# Side-chain choices in a minibinder for a HicB family protein

The target was a HicB family protein from Selenomonadaceae.

Target sequence: MTTKLMYPAVFHSEINGGYSVDFPDLLGCVTEGDTLSEAIDMAEDALGIYLYSLKKDRETYPEPSNPTDIKAEGRFFVVLIEYDEMAYVRMK

Starting binder, 63 residues: SKSGKIYVFYDPENEDAKEFLKELGISEKEDQKESKEAFEKASGRKAVVFRMDENVTIADLLR

Folding the sequences together gives this model.
Amino acid sequence: MTTKLMYPAVFHSEINGGYSVDFPDLLGCVTEGDTLSEAIDMAEDALGIYLYSLKKDRETYPEPSNPTDIKAEGRFFVVLIEYDEMAYVRMK
Amino acid sequence: SKSGKIYVFYDPENEDAKEFLKELGISEKEDQKESKEAFEKASGRKAVVFRMDENVTIADLLR
């Protein structure tokens, strides 16, 4: 069975059109993009790299927060970013 | 690795966040269909949009 995981990512809009992205549950997992499409792609890559590193080190994954419980300020929205462990491991 | 649809959550009580949505082309009425279409256009992905005051969890969406 395929196991999909989702982690909330906070996307902050920059006035000049870019996006910065951080994952509240994943310390140090940050990225950015010039467009929403790019920022989502970069967030998927950052999530995959982070979780694969934890798996390689035999650490457990942090529990994802529900997106409705996220506390953030400013120009933001939250996107659930998927990680498919089976697909990512196969590519490595 | 592109995935299928995205799930987007916005804070209806945050005026800065609502201004952000307007810049994506969502009207001041902020109905669900307009939000979905705006995010799909901007992201290139199918989108489902929720308010952060809704009772929706990751478990609900993974089922």
């Amino acid at each position: 069975m395929t196991t999909k995981l989702m982690y909330p990512a906070v996307f902050h809009s920059e006035i000049n059109g870019g996006y910065s992205v951080d994952f509240p549950d994943l310390l140090g997992c940050v990225t950015e993009g010039d467009t929403l499409s790019e920022a989502i792609d970069m967030a998927e890559d950052a999530l995959g790299i982070y979780l694969y590193s934890l798996k390689k080190d035999r650490e457990t994954y942090p529990e994802p927060s529900n997106p409705t419980d996220i506390k953030a300020e400013g120009r933001f929205f939250v996107v659930l970013i998927e990680y498919d462990e089976m697909a990512y491991v196969r590519m490595k | 690795s592109k995935s299928g649809k995205i799930y987007v959550f916005y804070d209806p009580e945050n005026e800065d966040a609502k201004e952000f949505l307007k810049e994506l082309g969502i009207s001041e009425k902020e109905d669900q269909k307009e939000s979905k279409e705006a995010f799909e256009k901007a992201s290139g992905r199918k989108a489902v949009v929720f308010r952060m005051d809704e009772n929706v969890t990751i478990a609900d969406l993974l089922r």

The site centred on a target strand, F76 to L80, which paired with the binder's first strand. Flanking it were the target's helical residues L36 to E44 and its P64 to T68 stretch. None of these binders was made or tested, so all structures and outcomes are predictions.

## 1. Position 17

A to F at position 17 was predicted to be an improvement, and gave the new working design. In the binder's first helix, alanine had only grazed target G74, R75 and F76. Phenylalanine reached target F77, probably burying more nonpolar surface.

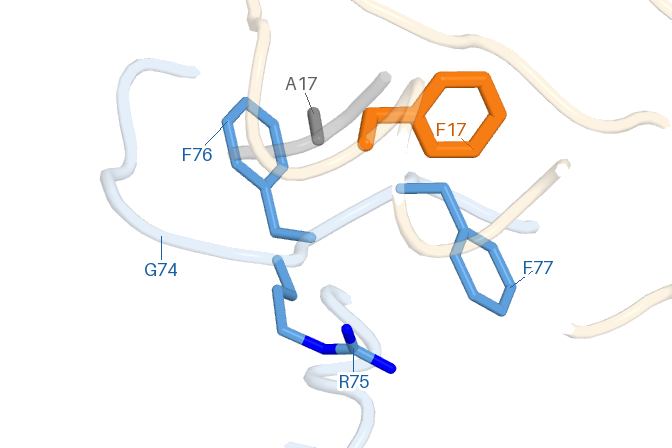
A to F at position 17 beside target G74 to F77, with the old side chain gray, the new one orange and target residues blue. Here and below, any dashes link polar atoms that lie close in one sampled model; the text counts only contacts that most of the models share.

## 2. Positions 52 and 61

M to Q at position 52 with L to K at 61: a worse binder, by prediction. Loop residue 52 traded packing against target F76 and V78 for hydrogen bonds to the P67 and I70 backbone, while residue 61 lost its faint contacts. The polar bonds may not have repaid the lost packing.

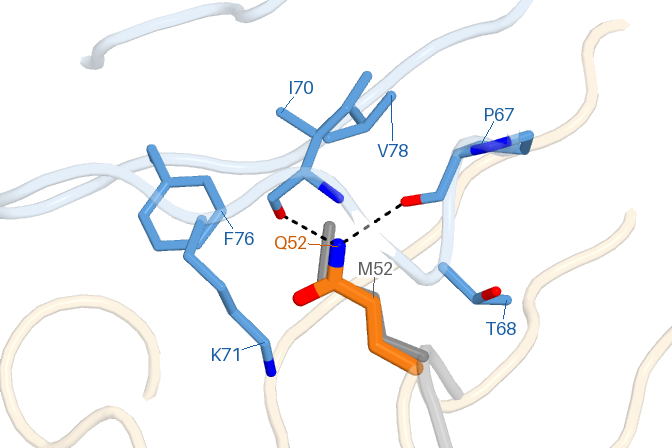
M to Q at position 52, with target P67, I70, F76 and V78.

## 3. Positions 20, 39 and 58

With F to M at position 20, F to Y at 39 and I to M at 58, predicted binding was severely impaired. In the second helix, Y39 lost target F77; in the third, M58 lost target P64 and P67. Either loss could have outweighed M20's new contacts.

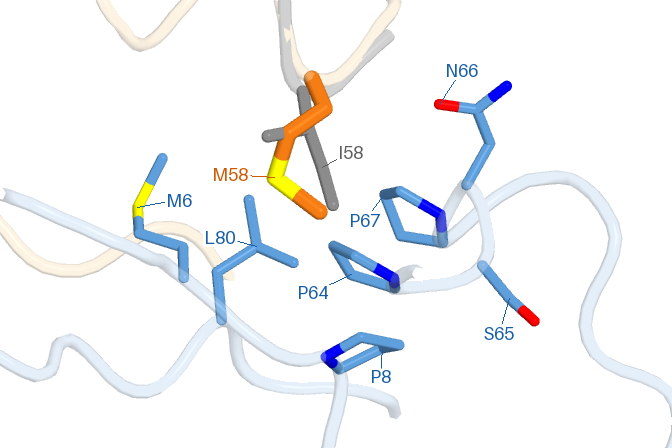
I to M at position 58, with target M6, P64, P67 and L80.

## 4. Positions 39 and 62

For F to G at position 39 and L to I at 62, the model gave much weaker binding. Lacking a side chain, glycine gave up target L36 and F77, plausibly the main cost. Binder I62 kept target M6 but lost K4.

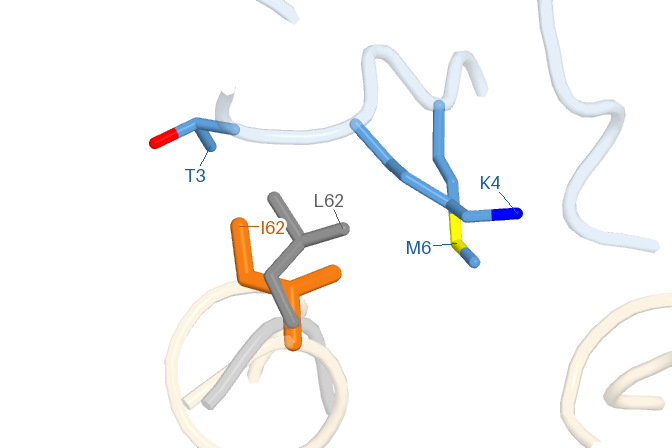
L to I at position 62, with target T3, K4 and M6.

## 5. Positions 1 and 6

The thing to know about S to M at position 1 with I to F at 6 was that it weakened the predicted interaction. Residue 1 made no lasting contact, and strand residue 6 met target I40 and V79 either way. These contacts left the decline unexplained.

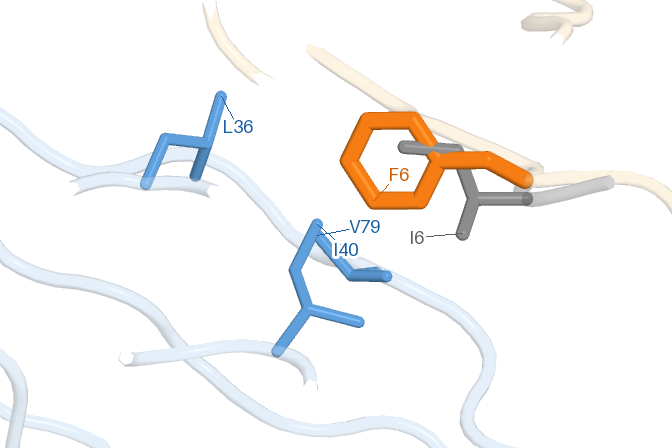
I to F at position 6, with target L36, I40 and V79.

## 6. Position 45

R to W at position 45 was predicted to be a large setback. This loop arginine had formed salt bridges with target D41 and E44, whereas tryptophan lay against target I40. Apparently, nonpolar bulk could not replace positive charge beside this acidic patch.

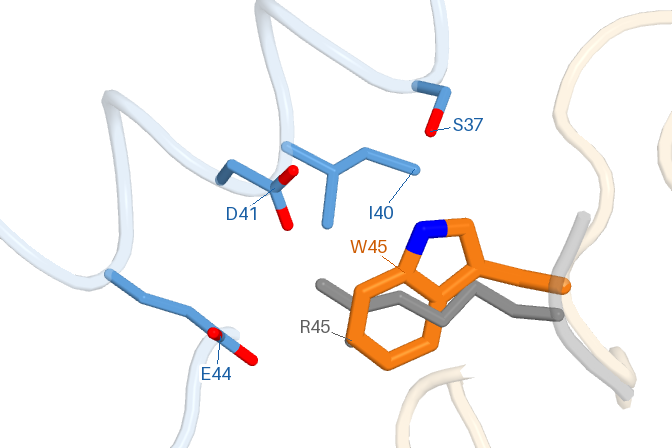
R to W at position 45, with target I40, D41 and E44.

## 7. Positions 17 and 37

F to A at position 17 with E to K at 37: a poorer binder in the model. Alanine touched target F76 instead of F77, and residue 37 had no stable partner before or after. This supported the case for a larger nonpolar residue at 17.

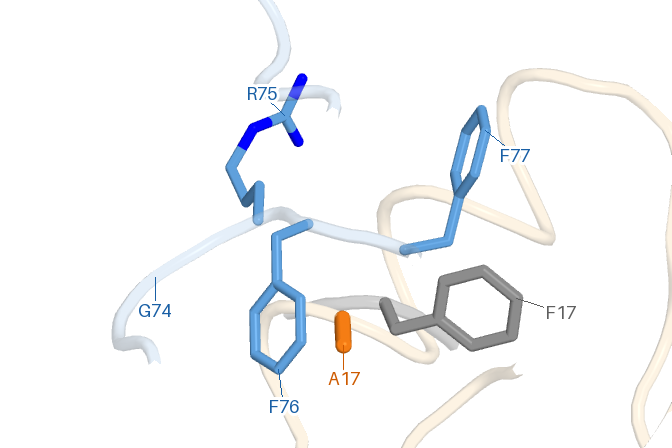
F to A at position 17, with target G74 to F77.

## 8. Positions 2, 16 and 39

Under K to A at position 2, D to H at 16 and F to W at 39, computed binding was impaired. Residue 2 stopped brushing target E82, H16 retained target G74 and R75, and W39 exchanged target F77 for I40. Binder E23 also lost its salt bridge to target R75, so no single cause stood out.

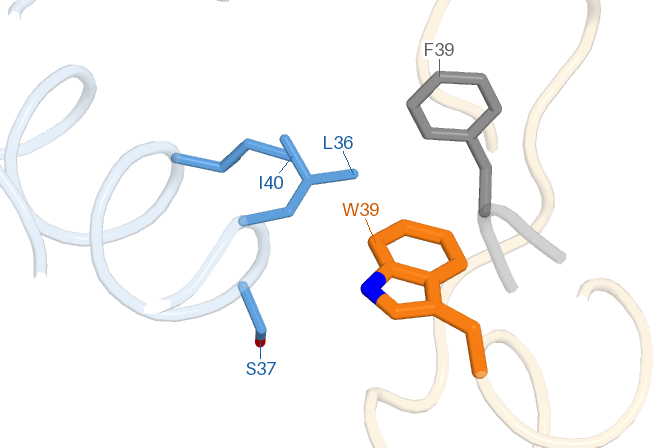
F to W at position 39, with target L36, S37 and I40 and the old binder overlaid on the new pose.

## 9. Positions 16, 20 and 58

For D to Y at position 16, F to V at 20 and I to Y at 58, the model returned weaker binding. Both tyrosines kept their predecessors' packing partners, although residue 58's hydrogen bond moved from target N66 to S65. The smaller V20 no longer reached target Y19, one possible cost.

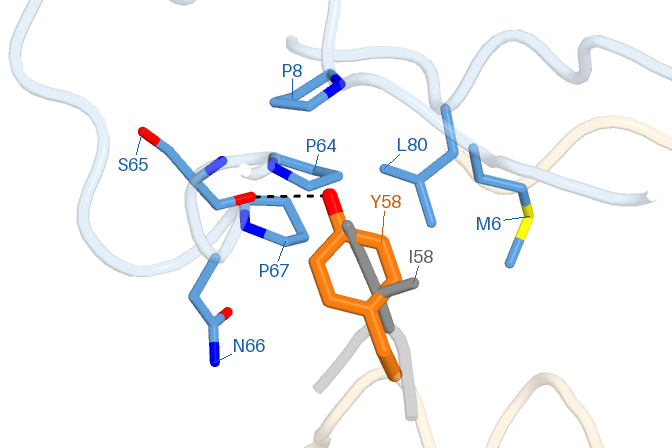
I to Y at position 58, with target M6, P64 to P67 and L80.

## 10. Positions 17 and 20

Together, F to L at position 17 and F to Y at 20 strengthened the predicted interaction, and both entered the working design. Leucine lay against target R75, F76 and F77. Tyrosine preserved the ring's packing and added a hydrogen bond to target Y19. Either substitution could have supplied the gain.

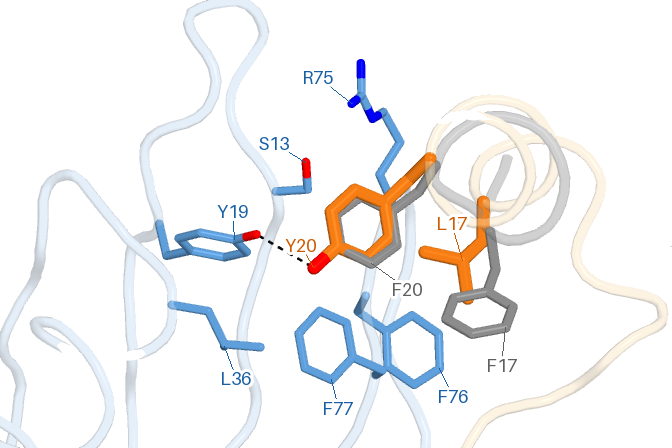
F to L at position 17 and F to Y at 20, with target S13, Y19 and R75 to F77.

## 11. Position 17

L to E at position 17 was a major predicted setback. Glutamate still touched target F76 and F77 but lost R75, despite their opposite charges. Holding a carboxylate against aromatic rings probably cost it hydration without compensation.

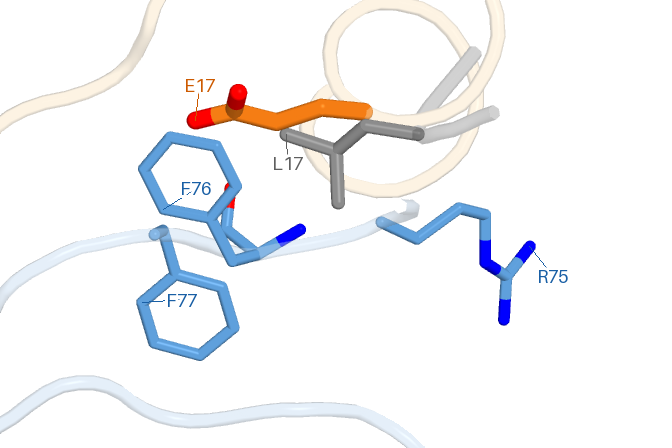
L to E at position 17, with target R75, F76 and F77.

## 12. Positions 7, 45 and 56

Y to D at position 7, R to E at 45 and V to A at 56: a far worse binder, as modelled. The pose shifted, strand residue 7 kept its backbone bond to target L80 but lost M6, and residue 56 stopped grazing target T68. Binder E45 put a negative charge near target D41, suggesting repulsion where salt bridges had been.

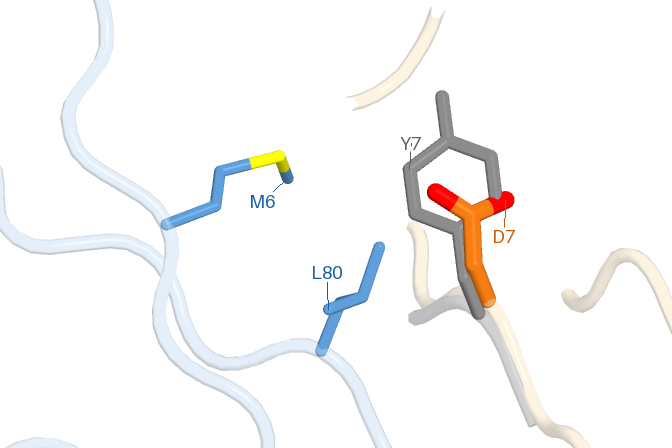
Y to D at position 7, with target M6 and L80.

## 13. Positions 4, 24 and 59

With G to S at position 4, L to E at 24 and A to N at 59, expected binding was greatly impaired. None had held a steady target contact, and S4 merely brushed target E82. Direct contacts explained little; the binder's own fold may have suffered.

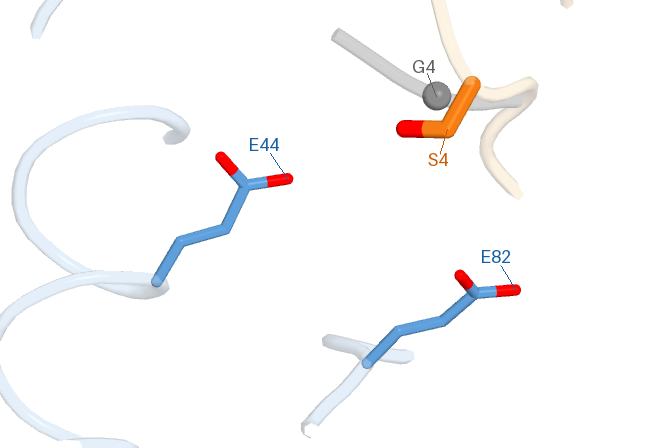
G to S at position 4, with target E44 and E82.

## 14. Positions 9, 31 and 49

For F to W at position 9, D to Y at 31 and V to I at 49, the model gave improved binding, and all three joined the working design. Strand residue W9 kept its backbone bond to target V78 and now packed against it too, releasing target T68. From the second helix, Y31 newly reached target F77, while binder I49 stayed off the interface. Added aromatic packing was a plausible cause, though no substitution was isolated.

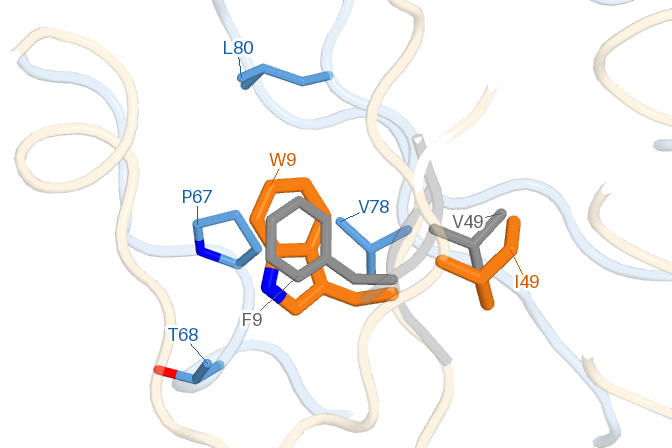
F to W at position 9 and V to I at 49, with target P67, T68, V78 and L80.

## 15. Positions 14, 31 and 39

The point about N to Q at position 14, Y to L at 31 and F to Y at 39 was that they weakened the modelled interaction. Loop residue 14 moved its hydrogen bond from target G74 to F76. Residue 31 lost target F77, and residue 39 lost target I40 and V79, so thinner hydrophobic coverage may have been responsible.

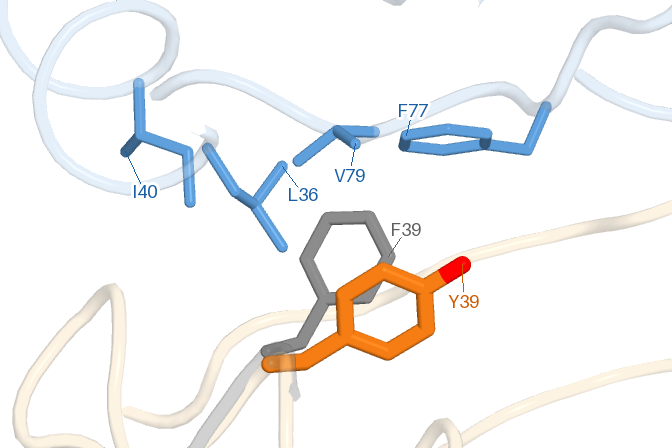
F to Y at position 39, with target L36, I40, F77 and V79.

## 16. Position 16

D to K at position 16 was predicted to be a wash and was not kept. Both side chains rested against target G74 and R75 from the first helix, suggesting that charge mattered little there.

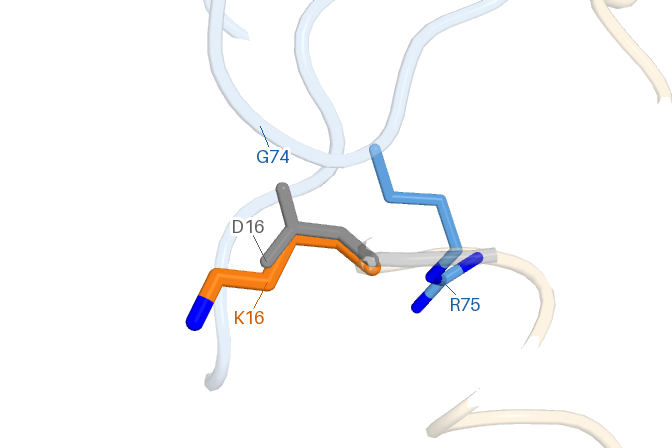
D to K at position 16, with target G74 and R75.

## What the target wanted

Design 14 was the overall best, predicted to bind far better than the start, with a confidently modelled interface. It carried W9, L17, Y20, Y31 and I49.

Final sequence: SKSGKIYVWYDPENEDLKEYLKELGISEKEYQKESKEAFEKASGRKAVIFRMDENVTIADLLR

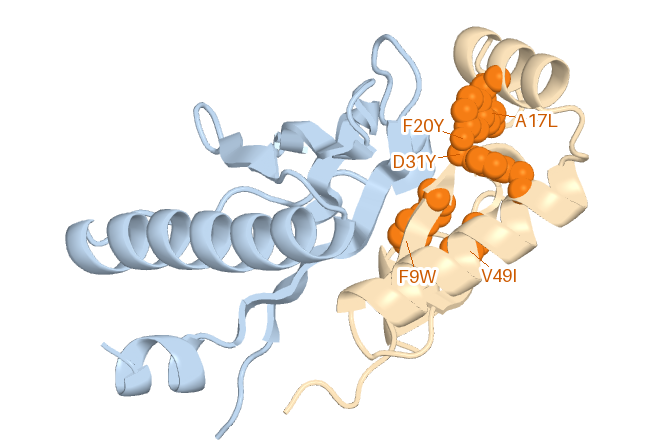
The final complex, with the target pale blue, the binder pale orange and substituted side chains as orange spheres.

The predictions favored backbone pairing of binder positions 7 and 9 with target L80 and V78, surrounded by nonpolar packing. Single substitutions gave the clearest preferences: a sizeable hydrophobic residue at binder position 17, and arginine at 45 facing the target's acidic helix. Position 16 tolerated either charge.

Combined substitutions pointed less firmly to aromatics at binder positions 9, 20 and 31, phenylalanine at 39, methionine at 52, and isoleucine at 6 and 58. The predictions argued against an acid at 17 or losing the positive charge at 45, and every design that replaced F39 fared worse, though always alongside other substitutions.